The starting design was a 66-residue minibinder modelled against the flagellar motor switch protein FliN from Paracoccus. Nothing was measured experimentally: all structures and binding effects were computed.

Target sequence: MDLHQTVVTDNIPVEISVRIGRRRMTVAELSGLKEDDVLPLDQGVGDHVEICVGDHVIAYGELVADDDDGGRLMLRIVRAAGEAA

Starting binder sequence: PSDTVELEIDLPIRGGKAKLINTVIYRDENGKEFTRRYVSDVTTMEEFVELQKKFLKNAKEFVKEN

A model of the two together, with the target as the first chain:
Amino acid sequence: MDLHQTVVTDNIPVEISVRIGRRRMTVAELSGLKEDDVLPLDQGVGDHVEICVGDHVIAYGELVADDDDGGRLMLRIVRAAGEAA
Amino acid sequence: PSDTVELEIDLPIRGGKAKLINTVIYRDENGKEFTRRYVSDVTTMEEFVELQKKFLKNAKEFVKEN
């Protein structure tokens, strides 16, 4: 590794995966859902989404919209994982 | 025989750009598992909502195919 990588490079892009939710259901339940409704998803932690790097949850957040700018999708960090442990 | 469906919704973000990955996992009465993913760029909450409506429709269609 060259010295460039040992100096802080805060511009390195990191892929964060937001796990919005999951839901198991029967086929009959799927057929009953209307397309104008939000999918009912199970959340493991108080309706907050999990923010992950790889398979590791690093934080919890919520999806919000900027009402002034056409509802731009934004992620608000609520807390880091492991702080309450 | 219990046909089940699992829906998973993930939003990878890289360099301030989000992609929406919607995954449907169908398990038929024989226990065979079929998976399909739908990947879309997303910028606004309105786009996100519309993509989720499309995902529901696509998931229903995928289950009917199998």

The binder's first strand lay alongside a target strand, with binder Val5, Leu7, Ile9, Leu11 and Ile13 making backbone hydrogen bonds along the stretch from target Met25 back to Ile16. Binder Val42 through Met45 sat by target Gly71 to Leu73. The binder's helix brought Phe48 against target Ile20 and, farther along, met the region from target Val27 to Glu35.

Each candidate carried substitutions in the binder and was compared with the reference, the best design up to that point.

## Candidate 1: Val5Ala

According to the prediction, Val5Ala made the binder no better or worse at holding the target. Alanine kept the strand's backbone hydrogen bond to target Met25 but gave up valine's contacts with target Val27 and Leu30, which apparently contributed little. The starting design remained the reference.

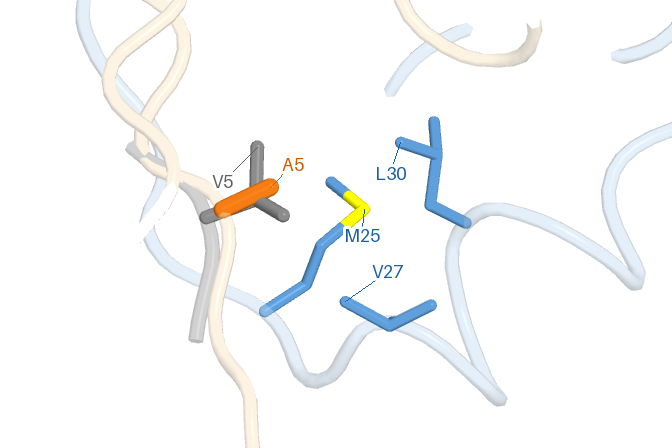
Val5Ala near target Met25, Val27 and Leu30, with the old side chain gray, the new one orange and target residues blue. In every panel, a dashed line is a polar contact in that particular model; the text counts only contacts that most of the models share.

## Candidate 2: Leu7Tyr

On a quick computational pass, Leu7Tyr seemed binding-neutral. Both residues bonded to the backbone of target Arg23 and rested on Met25. The longer tyrosine also lay against target Arg23, Leu39 and Leu41 and hydrogen-bonded to the Pro40 backbone. The added contacts brought no predicted advantage, and leucine stayed.

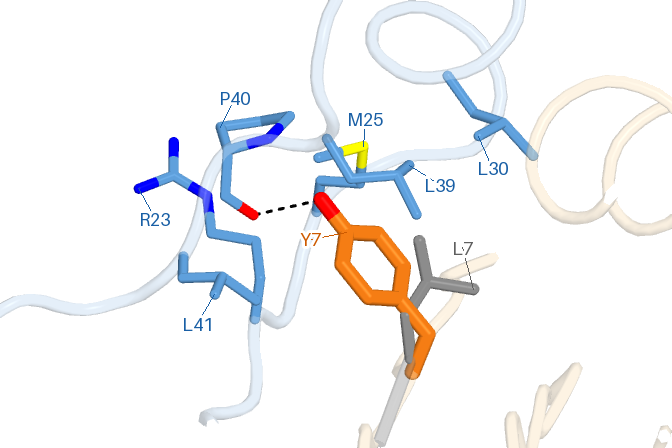
Leu7Tyr among target Arg23, Met25, Leu39, Pro40 and Leu41.

## Candidate 3: Glu8Tyr and Ile9Leu

Following Glu8Tyr and Ile9Leu, predicted binding to the target was reduced. Binder Glu8 had leaned on target Arg22, while binder Ile9 had paired with the target backbone at Ile20 and Gly21 and contacted target Ile20 and Leu41. The variant could not be placed reliably and was dropped. Losing either a negative charge near arginine or a strand-favoring, beta-branched residue might have been responsible.

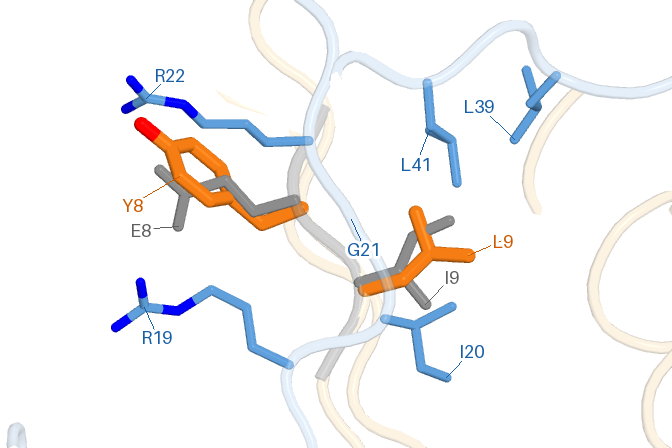
Glu8Tyr and Ile9Leu near target Ile20, Gly21, Arg22 and Leu41.

## Candidate 4: Asp10Asn and Glu46Lys

Between the reference and the Asp10Asn/Glu46Lys variant, neither was the better predicted binder. Binder position 10 only grazed target Ser17, Val18 and Arg19 in either form. In the binder's helix, Glu46 had brushed target Gly71, whereas Lys46 met target Asp69 and made a backbone hydrogen bond with it. Binder Ile13 also settled against target Ile16. Neither substitution was kept.

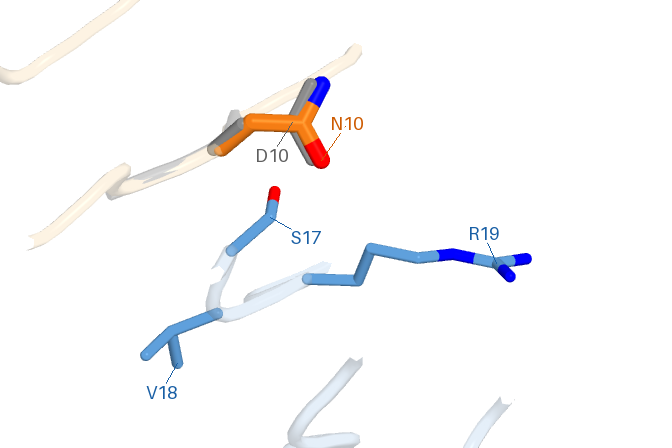
Asp10Asn beside target Ser17, Val18 and Arg19.

## Candidate 5: Leu11Glu

According to the prediction, Leu11Glu made the binder far worse at holding the target. Leucine had bonded to the backbone of target Val18 and nestled against target Ile20 and Leu73. With glutamate, no dependable arrangement emerged, probably because burying a charge among hydrophobic side chains is costly. Leucine stayed.

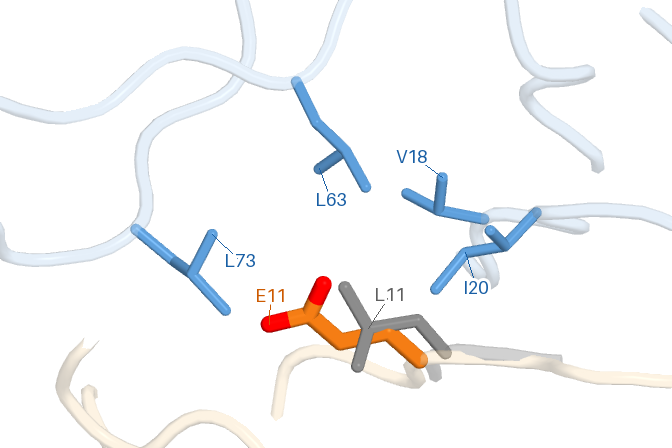
Leu11Glu among target Val18, Ile20, Leu63 and Leu73.

## Candidate 6: Ile13Ala

A quick computational pass on Ile13Ala suggested that it hurt binding badly. The binder's placement became uncertain, and the candidate was set aside. Binder Ile13's clear contact had been a backbone hydrogen bond to target Ile16, which alanine could also make, so that contact did not explain the loss. Isoleucine may have steadied the strand or covered nearby hydrophobic surface.

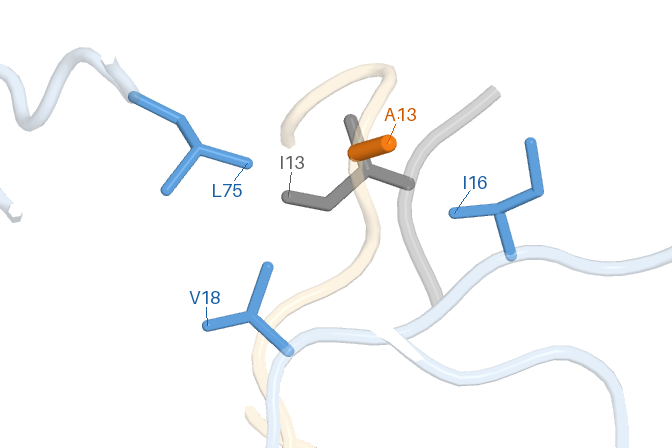
Ile13Ala near target Ile16, Val18 and Leu75.

## Candidate 7: Ile13His and Lys60Ala

Following Ile13His and Lys60Ala, modelled binding was greatly reduced, and no trustworthy complex emerged. Besides changing the residue paired with target Ile16, this removed a helix lysine that had touched target Leu30 and Ser31 and hydrogen-bonded to the Leu33 backbone. The Ile13Ala result made position 13 the likelier cause, although the effects were not separated. The reference stood.

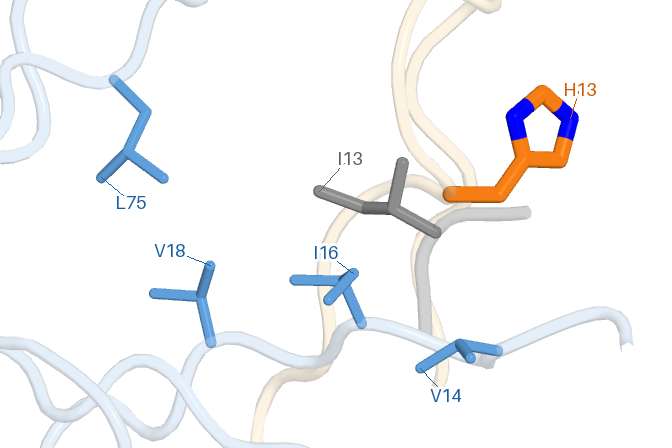
Ile13His near target Val14, Ile16, Val18 and Leu75.

## Candidate 8: Phe48Tyr and Lys60Tyr

Of the reference and the Phe48Tyr/Lys60Tyr variant, the better predicted binder was the reference. Binder Phe48 had rested on target Ile20, a nonpolar setting where an added hydroxyl might lack a partner. Tyrosine at binder position 60 might have fitted poorly beside target Leu30 and Ser31. The variant's position was too uncertain to check either idea.

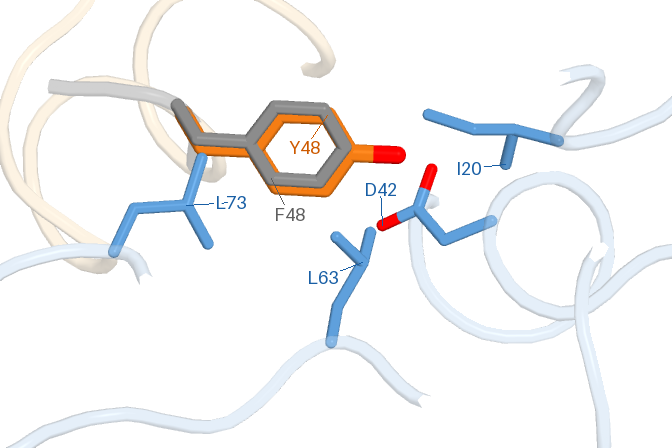
Phe48Tyr among target Ile20, Asp42, Leu63 and Leu73.

## Candidate 9: Leu56Phe

According to the prediction, Leu56Phe made the binder worse at holding the target. The helix leucine had contacted target Leu33 and Glu35. Phenylalanine met target Leu39 and Leu41 instead, and binder Phe48 gained contact with target Leu63. The ring may have been too bulky for leucine's site, and it was not retained.

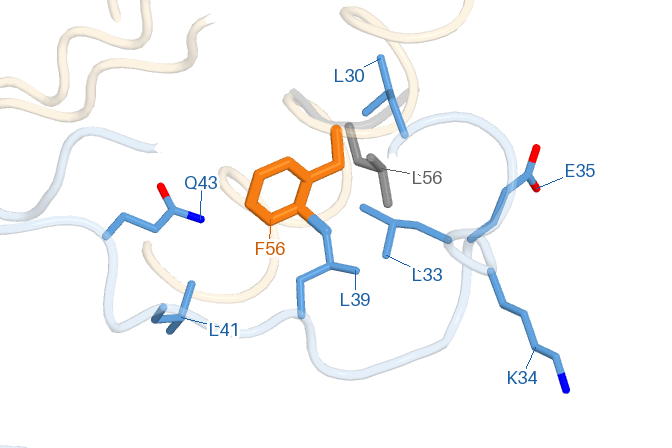
Leu56Phe among target Leu33, Glu35, Leu39 and Leu41.

## Candidate 10: Thr43Leu

On a quick computational pass, Thr43Leu seemed binding-neutral. This loop position held target Leu73 through a backbone hydrogen bond that survived the exchange, which probably explained its tolerance. Elsewhere, binder Pro12 lost contact with target Glu15. The starting design was still the reference.

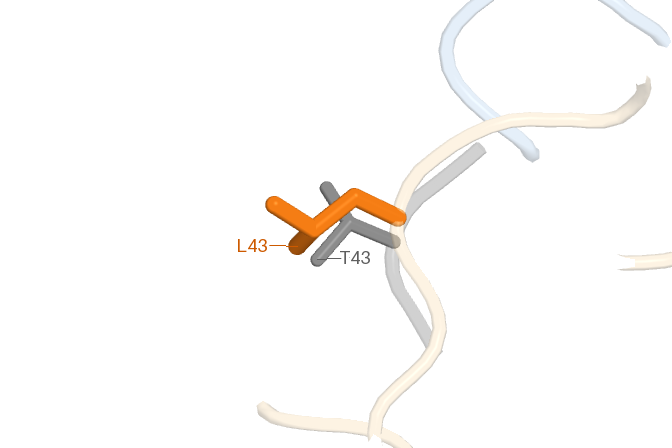
Thr43Leu, with no target residue near enough to be drawn.

## Candidate 11: Pro12Lys

Following Pro12Lys, predicted binding to the target was greatly enhanced. Proline had sat against target Glu15, whereas lysine lay along target Ser17 and hydrogen-bonded to it. Nearby, binder Asp10 gained a salt bridge to target Arg22, and binder Leu11 closed onto target Val18.

Proline lacks a backbone NH and fits regular strands poorly, so its removal may have let the whole segment sit better. That effect could not be distinguished from lysine's own contribution. This candidate became the reference.

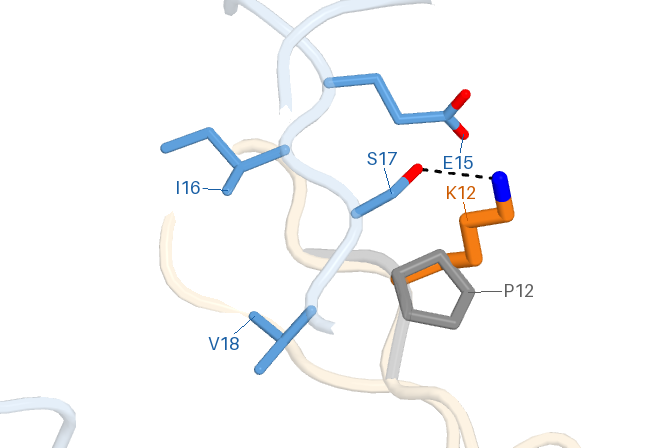
Pro12Lys alongside target Glu15, Ile16, Ser17 and Val18.

## Candidate 12: Tyr26Leu

Of the new reference and its Tyr26Leu variant, neither was computed to bind better. Tyrosine, on the binder's second strand, had pressed against target Val27, which the smaller leucine scarcely reached. As with Val5Ala, weakening a contact there seemed to cost little. The substitution was not kept.

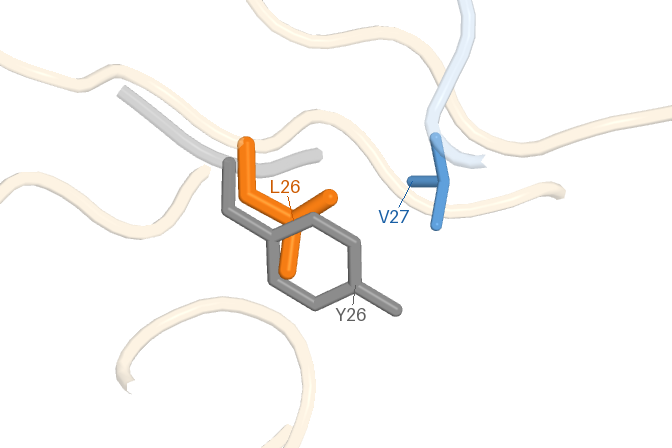
Tyr26Leu near target Val27.

## Candidate 13: Glu8Gln and Lys60Leu

According to the prediction, Glu8Gln with Lys60Leu left the binder no better or worse at holding the target. Glutamine still lay against target Arg22. Leucine kept contact with target Leu30 and Ser31 but lost Leu33, including the hydrogen bond, while binder Leu7 gained contact with target Met25. Neither original charge appeared essential, and the reference was unchanged.

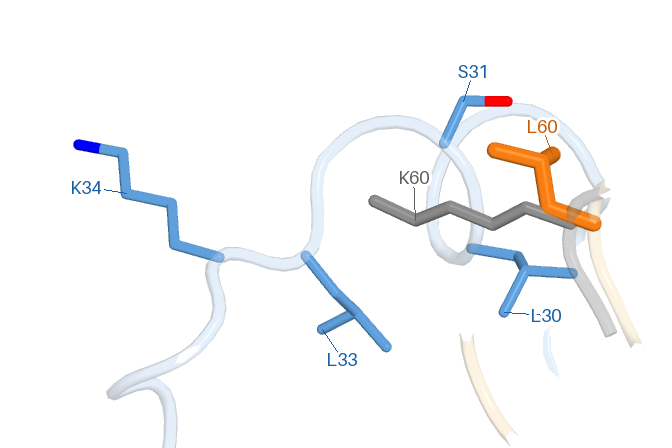
Lys60Leu beside target Leu30, Ser31, Leu33 and Lys34.

## Candidate 14: Pro1Ser and Ile9Asp

On a quick computational pass, Pro1Ser with Ile9Asp seemed to help binding. Binder position 1 had no persistent target contact in either form. Binder Asp9 preserved the backbone bonds to target Ile20 and Gly21 and still touched Ile20, but no longer Leu41.

Binder Leu7 traded target Leu39 for Met25, binder Phe48 reached target Leu73, and binder Lys53 reached target Glu35, while binder Lys60 eased away from target Leu33. These scattered changes gave no clear explanation, and neither substitution could be credited alone. Both joined Pro12Lys in the reference.

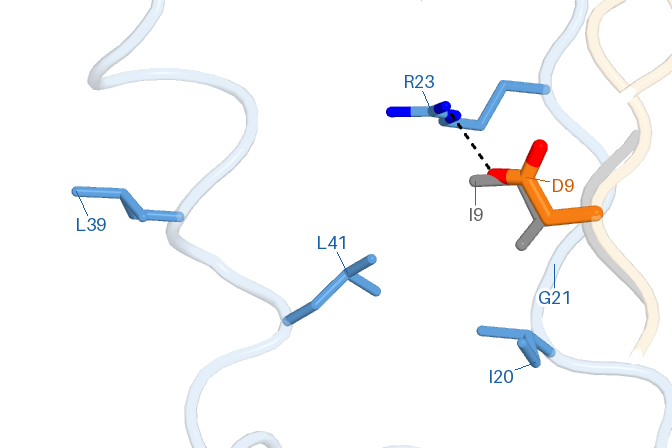
Ile9Asp near target Ile20, Gly21, Arg23, Leu39 and Leu41.

## Candidate 15: Glu6Ser and Leu7Pro

Following Glu6Ser and Leu7Pro, computed binding was sharply reduced. Binder Glu6 had formed a salt bridge with target Arg24, and binder Leu7 had paired with target Arg23 and touched Met25. Neither replacement held a lasting contact. The binder shifted, also losing contacts with target Val27 and Glu35. Proline probably interrupted the strand pairing, though the lost salt bridge may have contributed. The pair was discarded.

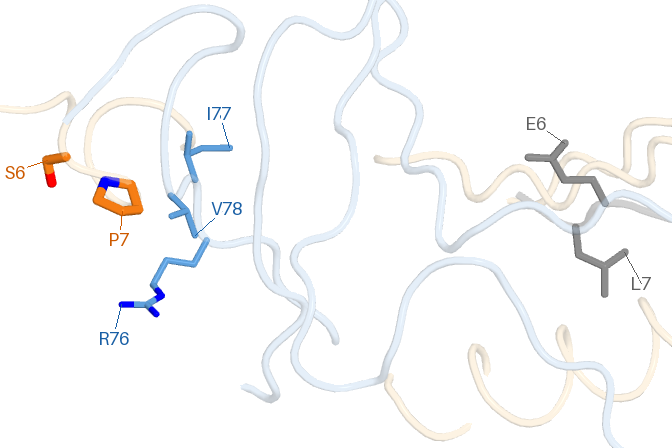
Glu6Ser and Leu7Pro near target Arg76, Ile77 and Val78, with the old binder laid onto the new pose.

## Candidate 16: Leu11Pro and Leu56Glu

Between the reference and the Leu11Pro/Leu56Glu variant, the better predicted binder was the reference, by far. Binder Leu11 had bonded to the target Val18 backbone and fitted among target Val18, Ile20 and Leu63. Binder Leu56 had lain against target Leu33, Lys34 and Val38. The variant found no convincing placement, plausibly because proline broke the pairing, glutamate put charge on a largely nonpolar surface, or both.

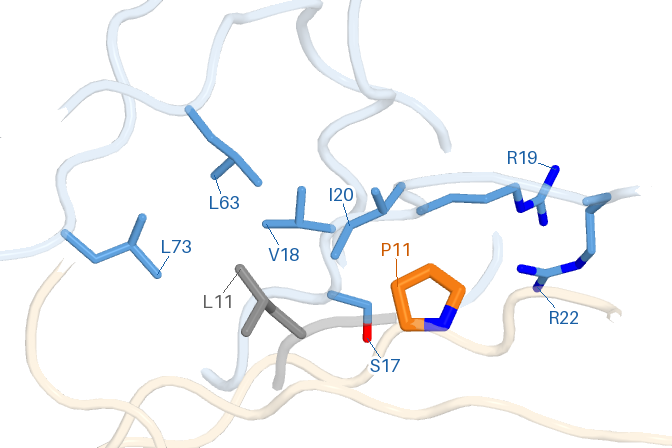
Leu11Pro near target Val18, Ile20, Leu63 and Leu73, with the variant laid onto the earlier design's pose.

## Candidate 17: Glu6Ala and Leu11Ile

According to the prediction, Glu6Ala with Leu11Ile made the binder no better or worse at holding the target. Alanine gave up the salt bridge to target Arg24, suggesting that it was dispensable. Isoleucine retained the backbone bond to target Val18 and hydrophobic contact with Ile20 and Leu63, probably the main requirements here. Binder Asp9 gained a backbone hydrogen bond to target Arg22, and binder Phe48 lost target Leu73. The reference stood.

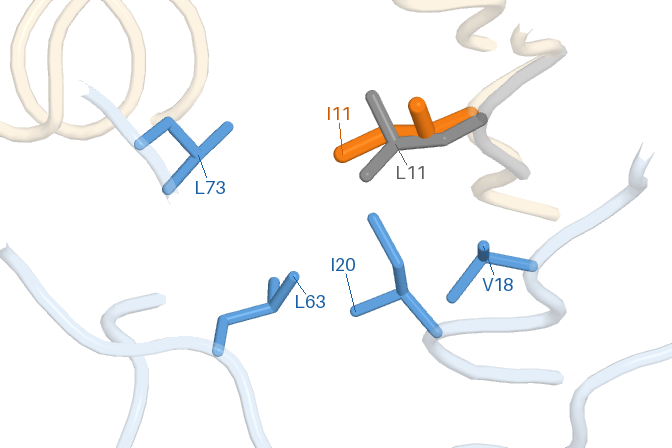
Leu11Ile among target Val18, Ile20, Leu63 and Leu73.

## Candidate 18: Asp3His and Ala59Leu

On a quick computational pass, Asp3His with Ala59Leu seemed to hurt binding. Histidine kept the loop's contact with target Val27 and added a backbone hydrogen bond. In the helix, leucine pressed on target Leu30, which alanine had only skimmed. Binder Leu7 and Asp9 also reached target Leu41.

However, binder Val5 exchanged target Val27 and Leu30 for Met25, and binder Glu8 lost its salt bridge to target Arg22. The larger side chains may have displaced their neighbors, but the contacts did not settle the cause. Neither was kept.

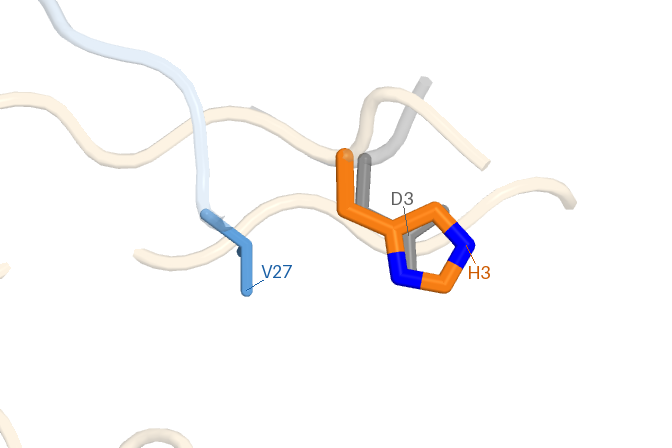
Asp3His beside target Val27.

## The final design

Candidate 14 was the best overall. It carried Pro1Ser, Ile9Asp and Pro12Lys, had a confidently modelled interface, and was predicted to bind far better than the starting design.

Final binder sequence: SSDTVELEDDLKIRGGKAKLINTVIYRDENGKEFTRRYVSDVTTMEEFVELQKKFLKNAKEFVKEN

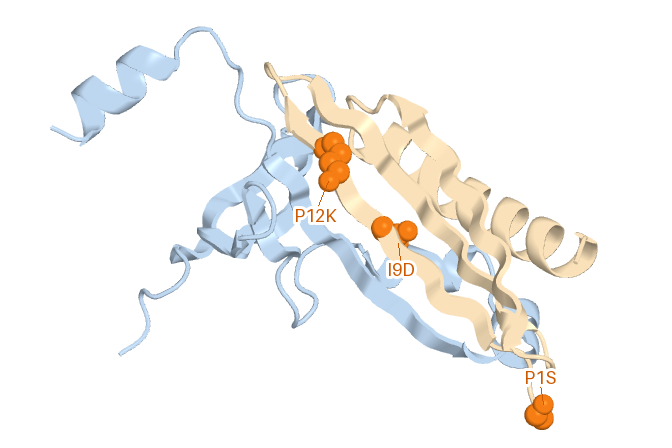
The final complex, with the target pale blue, the binder pale orange, and the Pro1Ser, Ile9Asp and Pro12Lys side chains as orange spheres.

## What the predictions favored

The predictions favored an unbroken binder strand paired with target Ile16 through Met25. Lysine in place of proline at binder position 12 gave the largest gain. Position 11 suited a branched hydrophobic residue, leucine or isoleucine, facing target Ile20 and Leu63, and binder position 13 did best as isoleucine. Position 9 kept its backbone pairing without needing a hydrophobic side chain, at least as aspartate alongside Pro1Ser.

On the binder's helix, the predictions favored leucine at 56 and, less certainly, phenylalanine at 48. Binder Met45 and Val63 made hydrophobic contacts but were never varied. Binder positions 5, 6, 7, 8, 10, 26, 43, 46 and 60 each tolerated some change, and extra contacts alone did not ensure better predicted binding.

The changes to avoid were glutamate at 11, alanine at 13 and phenylalanine at 56, and probably also histidine at 13 and proline within the paired strand, which were introduced only alongside other substitutions.